Mutations in a nanobody designed against a nuclear transport factor 2 family protein

An arginine in a loop of the target, a nuclear transport factor 2 family protein, stood out in the binding site, offering the starting nanobody a salt bridge, hydrogen bonds and a long side chain to lie against. Structures and effects on binding alike came from computation, and none was measured in an experiment.

Target sequence: MTVVHPAQPAEARATGTESAESSESTVRRYYDLVDSGDVAGLVSLFTPDATYHRPGYRPMVGHEAMTSFYSGERVIKEGRHTLDTVVEHGARIAVHGEFNGVLRDESTVSLRFADFFQVAGDGRFSRRDTFFFAPLV

Starting nanobody: EVQLVESGGGVVQPGGSLRLSCAASGFLSDGDALSWVRQAPGKGPEWVSSILIRNGRIMYADSVKGRFTISRDNSKNTLYLQMNSLRPEDTALYYCAKDDLPGFGIDRSSQGTLVTVSS

Computed backbone of the complex, before any changes:
Amino acid sequence: MTVVHPAQPAEARATGTESAESSESTVRRYYDLVDSGDVAGLVSLFTPDATYHRPGYRPMVGHEAMTSFYSGERVIKEGRHTLDTVVEHGARIAVHGEFNGVLRDESTVSLRFADFFQVAGDGRFSRRDTFFFAPLV
Amino acid sequence: EVQLVESGGGVVQPGGSLRLSCAASGFLSDGDALSWVRQAPGKGPEWVSSILIRNGRIMYADSVKGRFTISRDNSKNTLYLQMNSLRPEDTALYYCAKDDLPGFGIDRSSQGTLVTVSS
């Protein structure tokens, strides 16, 4: 048994039965891809016209913009998203968690965040909205 | 959409000084850092310095420590890089950038400002 297993990569083996990749599972995989720096992988989880809404920015639109955003010289050496709560309701997924990063001077950063994802009919994200737990005043 | 516009590049002799400016439009959040990144001819991009919005923490690449100073206008979205004791190896196109720490991505200026250090 030496063939590439057409038993469907994890997403394709998401048969629409219990083992199908749920929208929650896709969201968890998204953060794993971000943390591992797999830019092509994480961008592929979005529809071609998807939007990403971040604090202080106009919405980022489409795969080219996302690829550029995730590619660059960062002040963070490494980071990890830890999800506390994932709530799925229809085509919407809400996430609450914490980001922990190690900076180039070996100091650390910790930020609490929330994300809301809209899921398209094909299971990819059509929208991501990000919020940070931070005081305004 | 965030726009980053830098200025202040030019030609200077070794040992000279230049001050770069970067005007950032848009909102800066506690999850952001502002950075300088440079790219010398024929080389890949090199991180130079950052300042965290949340707490003002400043970091420098070892190659520029003691010679370069990053600062931010306390009323604004304006970032500065004071470059002293310049060396020929500092010759590069300098970009400013907004680093979205928890978003794991970066928005960089599109043009950069050229610094040439030669005698």

Residues are numbered sequentially along each chain, not by an antibody scheme. The arginine, target R74, was engaged by the binder's third complementarity-determining loop (CDR3): D99 formed the salt bridge, and D100, L101 and F104 made backbone hydrogen bonds. This loop also reached target V34, F69, I76, H81, F99 and F132. Around CDR2, binder L52, R57 and M59 covered a second patch including target L103, D105 and S107. Each candidate was built on the best design so far, called the reference, and compared with it.

D32→P, in the binder's CDR1, was predicted to be very harmful. The aspartate had only grazed target Y57, yet the proline candidate could not be placed reliably on the target. So light a contact did not explain the result, although proline restricts the backbone and may have distorted the loop.

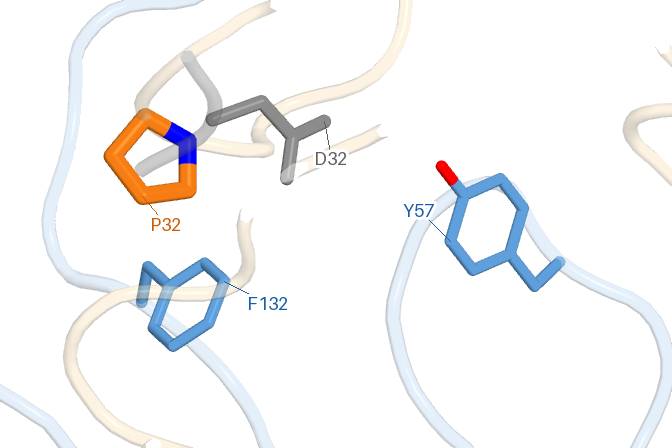
Binder D32→P with target Y57 and F132, showing the old side chain in gray, the new one in orange and target residues in blue. Dashes in these pictures mark polar contacts in a single prediction; some don't hold up in repeat predictions, and the text doesn't count them.

The calculation strongly disfavored L101→G in CDR3. The leucine had rested against target I76 and made a backbone hydrogen bond to target R74, whereas the glycine candidate had no dependable binding mode. Glycine removes the hydrophobic side chain and loosens the backbone, and either effect could have unsettled the loop.

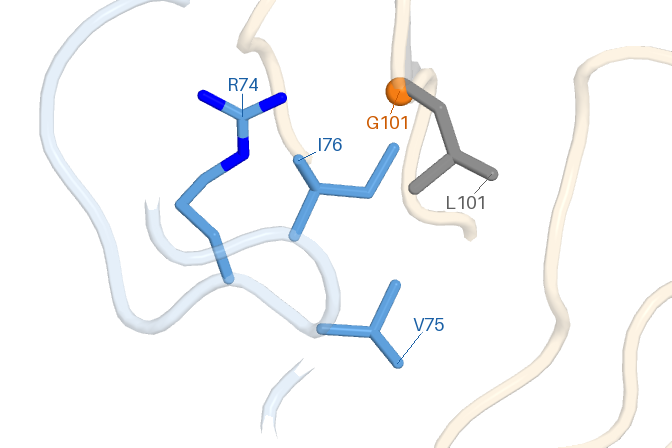
Binder L101→G beside target R74, V75 and I76.

F104→M, further along CDR3, was predicted to boost binding greatly. Like phenylalanine, methionine lay among target V34, I76, G79 and F99 and kept the backbone hydrogen bond to R74. Elsewhere, binder R54 gained contact with target V109. With the partners of position 104 unchanged, a plausible inference was that a flexible, unbranched side chain fitted this hydrophobic pocket better than a rigid ring. This candidate became the reference.

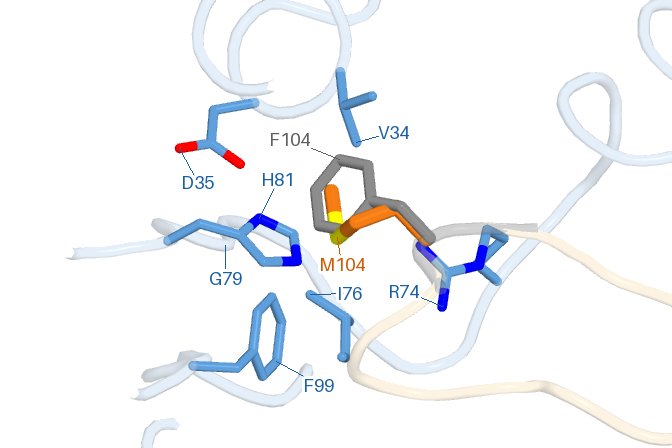
Binder F104→M among target V34, R74, I76, G79 and F99.

F27→V + D32→A + G103→Y, spanning CDR1 and CDR3, was expected to hurt. Binder position 27 remained marginal to the interface, and A32 had no stable partner. The tyrosine reached target Y52, R54, F69, T130 and F132, where glycine had made only glancing contacts. However, binder K98 now lay near the like-charged target R54, and binder W47 and D107 lost target V75 and Y57, respectively. These shifts may have outweighed the added packing, but no single mutation could be blamed.

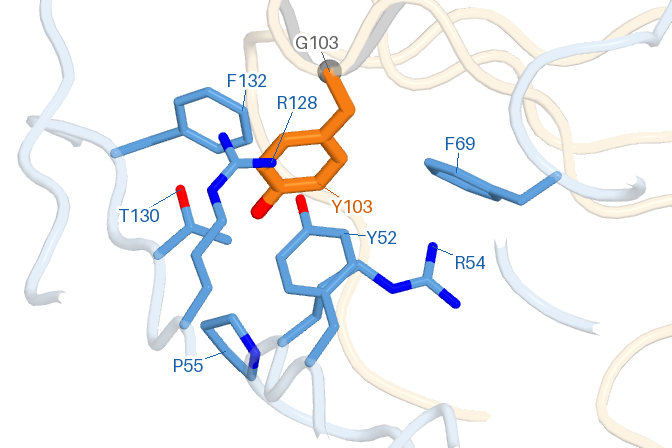
Binder G103→Y with target Y52, R54, F69, T130 and F132.

D100→L was predicted to be highly deleterious. In the reference, this CDR3 aspartate formed a salt bridge with target R54, lay against Y57 and F69, and made a backbone hydrogen bond to R74. With leucine, the position of the nanobody became uncertain. A hydrocarbon side chain cannot pair with arginine and probably suited this partly polar spot poorly.

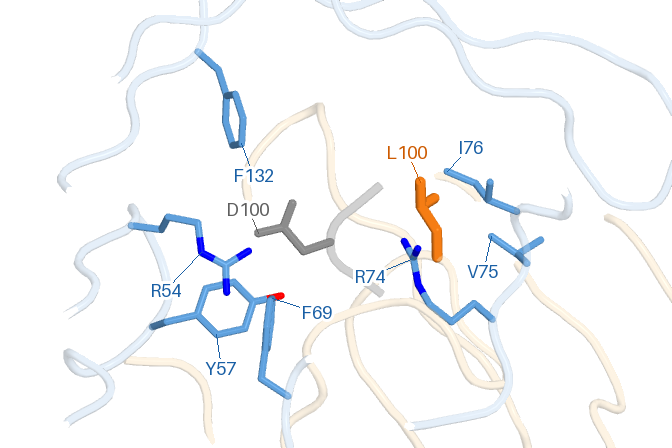
Binder D100→L, overlaid on the reference pose, with target R54, Y57, F69 and R74.

G105→Y was expected to diminish binding sharply. The CDR3 glycine had lightly brushed target F69, Y70 and R74, and no trustworthy complex emerged with tyrosine. There may have been no room for a large side chain, or the loop may have needed a backbone shape that glycine adopts more easily.

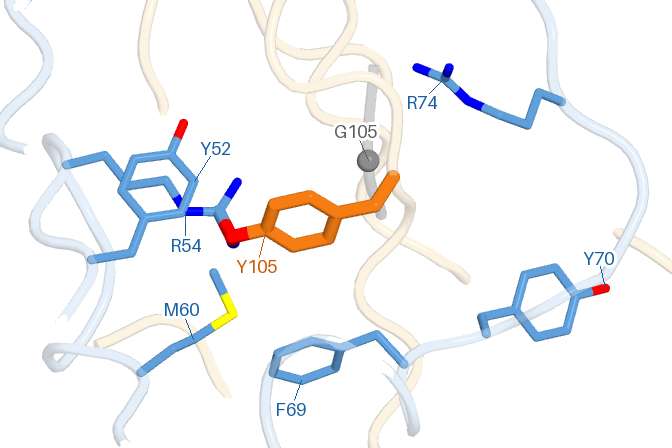
Binder G105→Y near target F69, Y70 and R74.

At the start of CDR3, D99→W was heavily disfavored by the calculation. Tryptophan lay against target E73, R74 and V75, but replaced neither the aspartate's salt bridge to R74 nor its hydrogen bond to the V75 backbone. Despite some new contacts elsewhere, binder P45 lost target E73, and binder W47 and S50 lost V75. The bulky ring seemed both to remove polar anchoring and to shift the neighboring framework against this target loop.

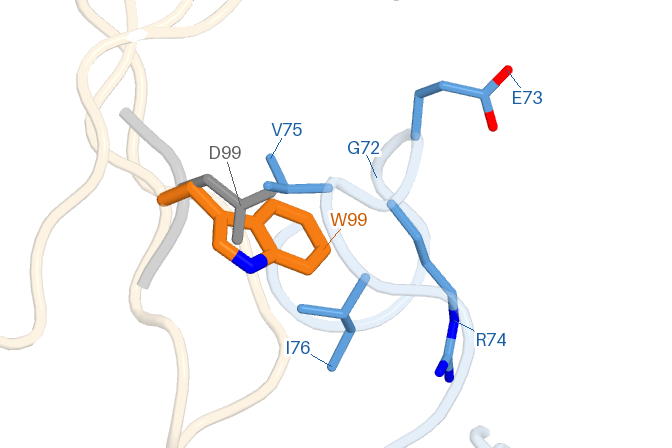
Binder D99→W against target E73, R74 and V75.

M59→Y, at the edge of CDR2, was predicted to do substantial harm. Methionine had fitted against target V75, L103 and D105, while the tyrosine candidate could not be positioned with confidence. A stiff ring with a polar tip may have been unable to follow the surface that methionine covered.

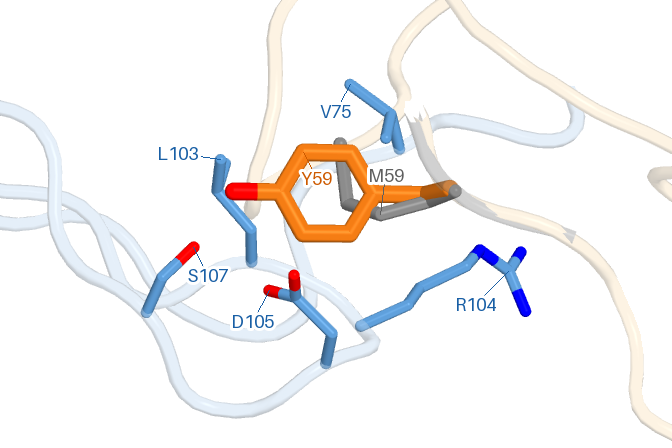
Binder M59→Y, overlaid on the reference pose, with target V75, L103 and D105.

I106→L, late in CDR3, was predicted to be roughly neutral. The hydrogen bond between its backbone and that of target F69 persisted, the side chain traded contact with target G72 for R74, and binder R54 lost target V109. Exchanging similar hydrophobic residues apparently mattered little while the main chain stayed attached. The reference still carried F104→M alone.

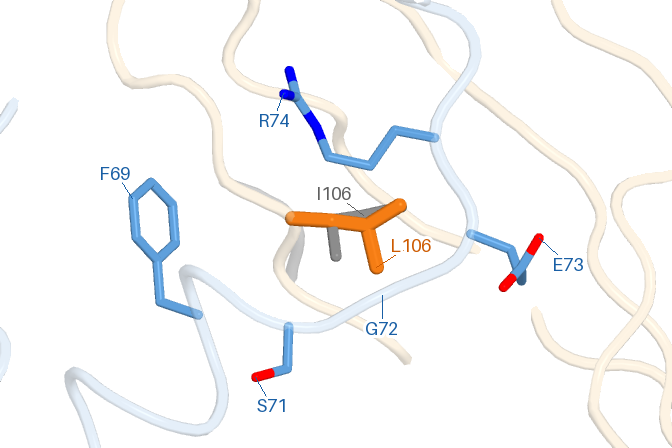
Binder I106→L alongside target F69, G72 and R74.

The combination D32→I + G105→R + I106→M was expected to hurt severely. Binder D32 and G105 had made only faint contacts, and I106 had engaged target F69 and G72. No reliable arrangement was found for the candidate. Placing a large residue at position 105 echoed the tyrosine result, although the other mutations could also have contributed.

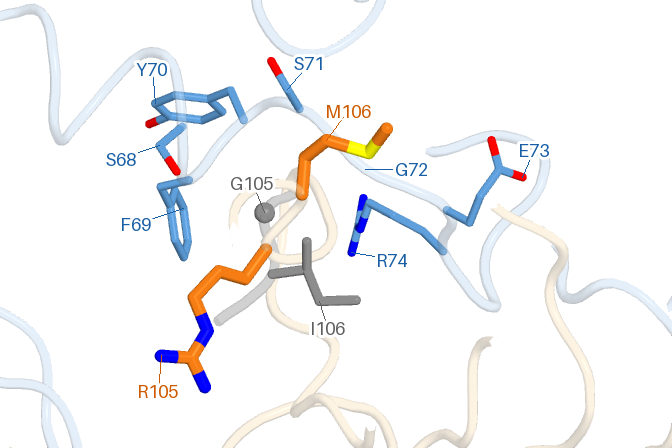
Binder I106→M and G105→R, overlaid on the reference pose, with target F69, Y70, G72 and R74.

R57→L + D100→N + L101→M was predicted to diminish binding greatly. It removed the charges behind the salt bridges from binder R57 to target D105 and from binder D100 to target R54. The arginine had also hydrogen-bonded to target S107, and L101 had touched target V109. The modelled complex became uncertain, plausibly because charge pairing was lost on separate patches at once.

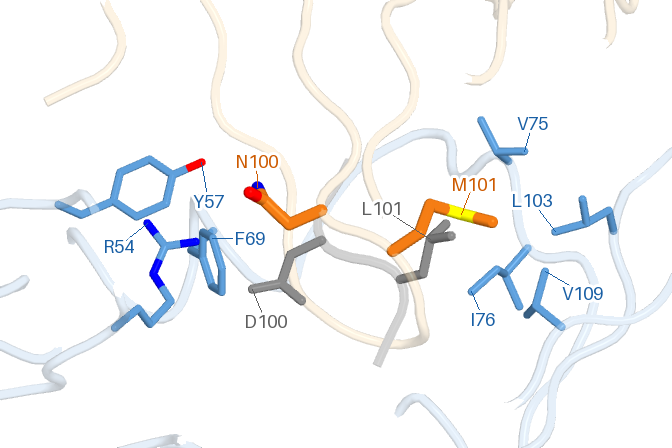
Binder L101→M and D100→N with target R54, Y57, F69 and V109.

On its own, D100→N was predicted to be deleterious. Asparagine retained the contact with target F69 and the backbone hydrogen bond to R74, but lost the salt bridge to target R54 and the packing against Y57. Binder R54 also parted from target V109. Because asparagine nearly matches aspartate in shape, the comparison suggested that the charge mattered, while the milder penalty than with leucine pointed to some value in polarity or shape.

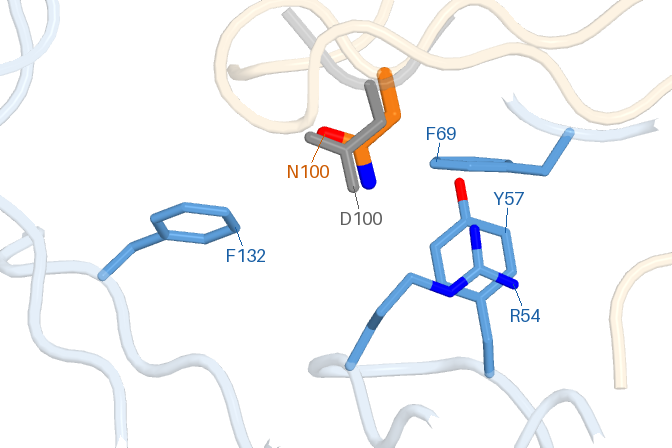
Binder D100→N facing target R54, Y57, F69 and F132.

G31→A + P102→A + I106→T was predicted to be beneficial. In CDR1, A31 met target F132, whereas glycine had only skimmed L111. In CDR3, A102 kept the proline's backbone hydrogen bond to target H81 and its contacts with F99 and F132, but gave up L111. T106 held the backbone bond to target F69 without touching G72. Binder R54 gained a hydrogen bond to the target S110 backbone, while binder E1 and D99 lost their salt bridges to target R58 and R74, and binder W47 lost V75. These mixed changes did not reveal which mutation helped, and all were carried into the new reference.

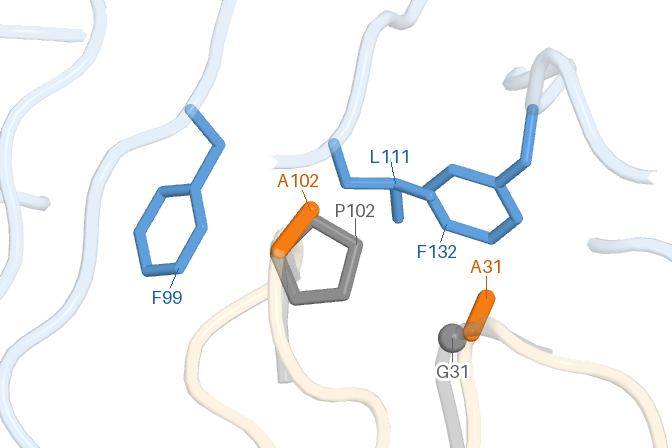
Binder P102→A and G31→A with target F99, L111 and F132.

S50→L + D100→L + M104→E was strongly disfavored by the calculation. Binder position 50, just before CDR2, still touched target V75, and L100 lay against target R54 and F132 instead of F69 and F132. The clearest change was at position 104, where glutamate left the pocket lined by target V34, I76 and F99, forming a hydrogen bond with Y52 and a salt bridge with R128. These polar contacts probably did not repay the lost hydrophobic packing, though D100→L had already been predicted to be very harmful alone.

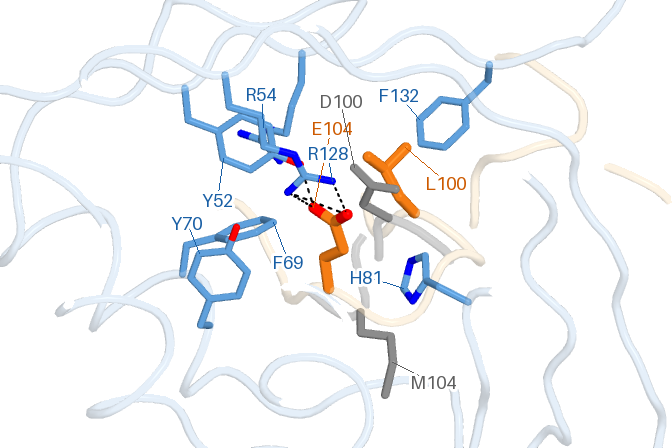
Binder M104→E and D100→L with target Y52, R54, F69, R128 and F132.

T106→S was expected to help. Serine preserved the main-chain hydrogen bond with target F69, and binder M104 gained contact with target E78. Isoleucine, leucine and threonine had all made the same bond, so it did not explain the gain. Removing the threonine methyl group may have let the loop settle more closely. The serine was kept in the reference.

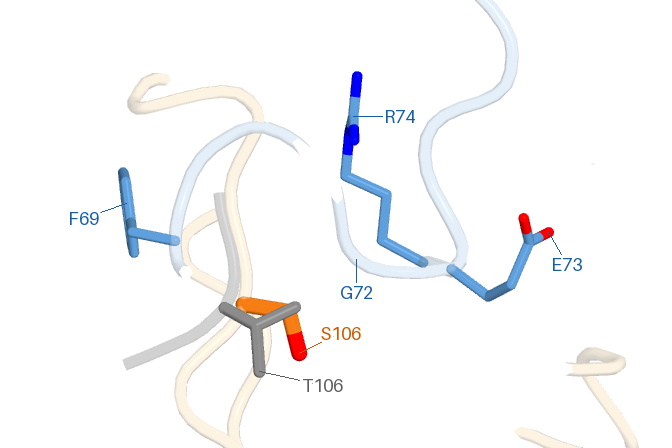
Binder T106→S next to target F69, G72, E73 and R74.

Within CDR3, D99→N + D100→L + G105→N was predicted to be severely deleterious. D99 had lain against target R74 and hydrogen-bonded to the V75 backbone, D100 had touched F69, and G105 had sat at the fringe of F69 and R74. The candidate yielded no credible placement. Loss of the negative charges and the glycine fitted earlier results, but their effects could not be separated, and the reference was retained.

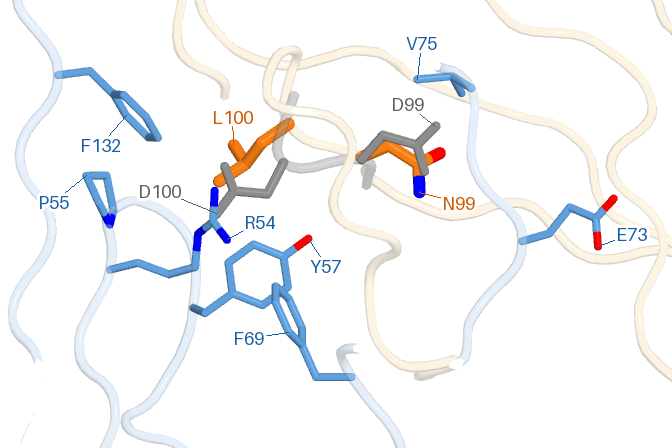
Binder D100→L and D99→N with target R54, Y57, F69 and V75.

The best design overall carried G31→A + P102→A + F104→M + I106→S, and the calculation strongly favored it over the starting nanobody. Its interface was predicted with confidence.

Final nanobody: EVQLVESGGGVVQPGGSLRLSCAASGFLSDADALSWVRQAPGKGPEWVSSILIRNGRIMYADSVKGRFTISRDNSKNTLYLQMNSLRPEDTALYYCAKDDLAGMGSDRSSQGTLVTVSS

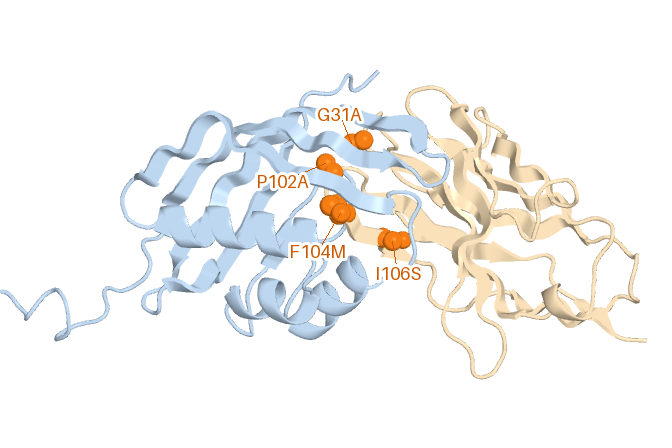
The final complex, with the target in pale blue, the binder in pale orange and side chains that differ from the start as orange spheres.

Taken together, the predictions favored an interface carried by CDR3. At binder position 104, flexible, hydrophobic methionine suited the pocket formed by target V34, I76, G79 and F99. Aspartate was preferred at 99, beside target R74 and V75, and at 100, beside target F69, although neither kept its earlier salt bridge in the final model. Leucine at 101 covered target I76 and L111, and glycine was preferred at 105. Small residues sufficed where the backbone made the hydrogen bond: serine at 106 and alanine at 102, the latter tested only in a combination that also included A31. Outside CDR3, the favored design kept binder M59 against target V75 and L103, binder R57 paired with target D105, and binder D32 hydrogen-bonded to target Y57.

The predictions argued against aromatic side chains at binder positions 59, 99 and 105, proline at 32, glycine at 101 and loss of the charge at 100. Less directly, from combined mutations only, they also disfavored tyrosine at 103 and a negative charge at 104.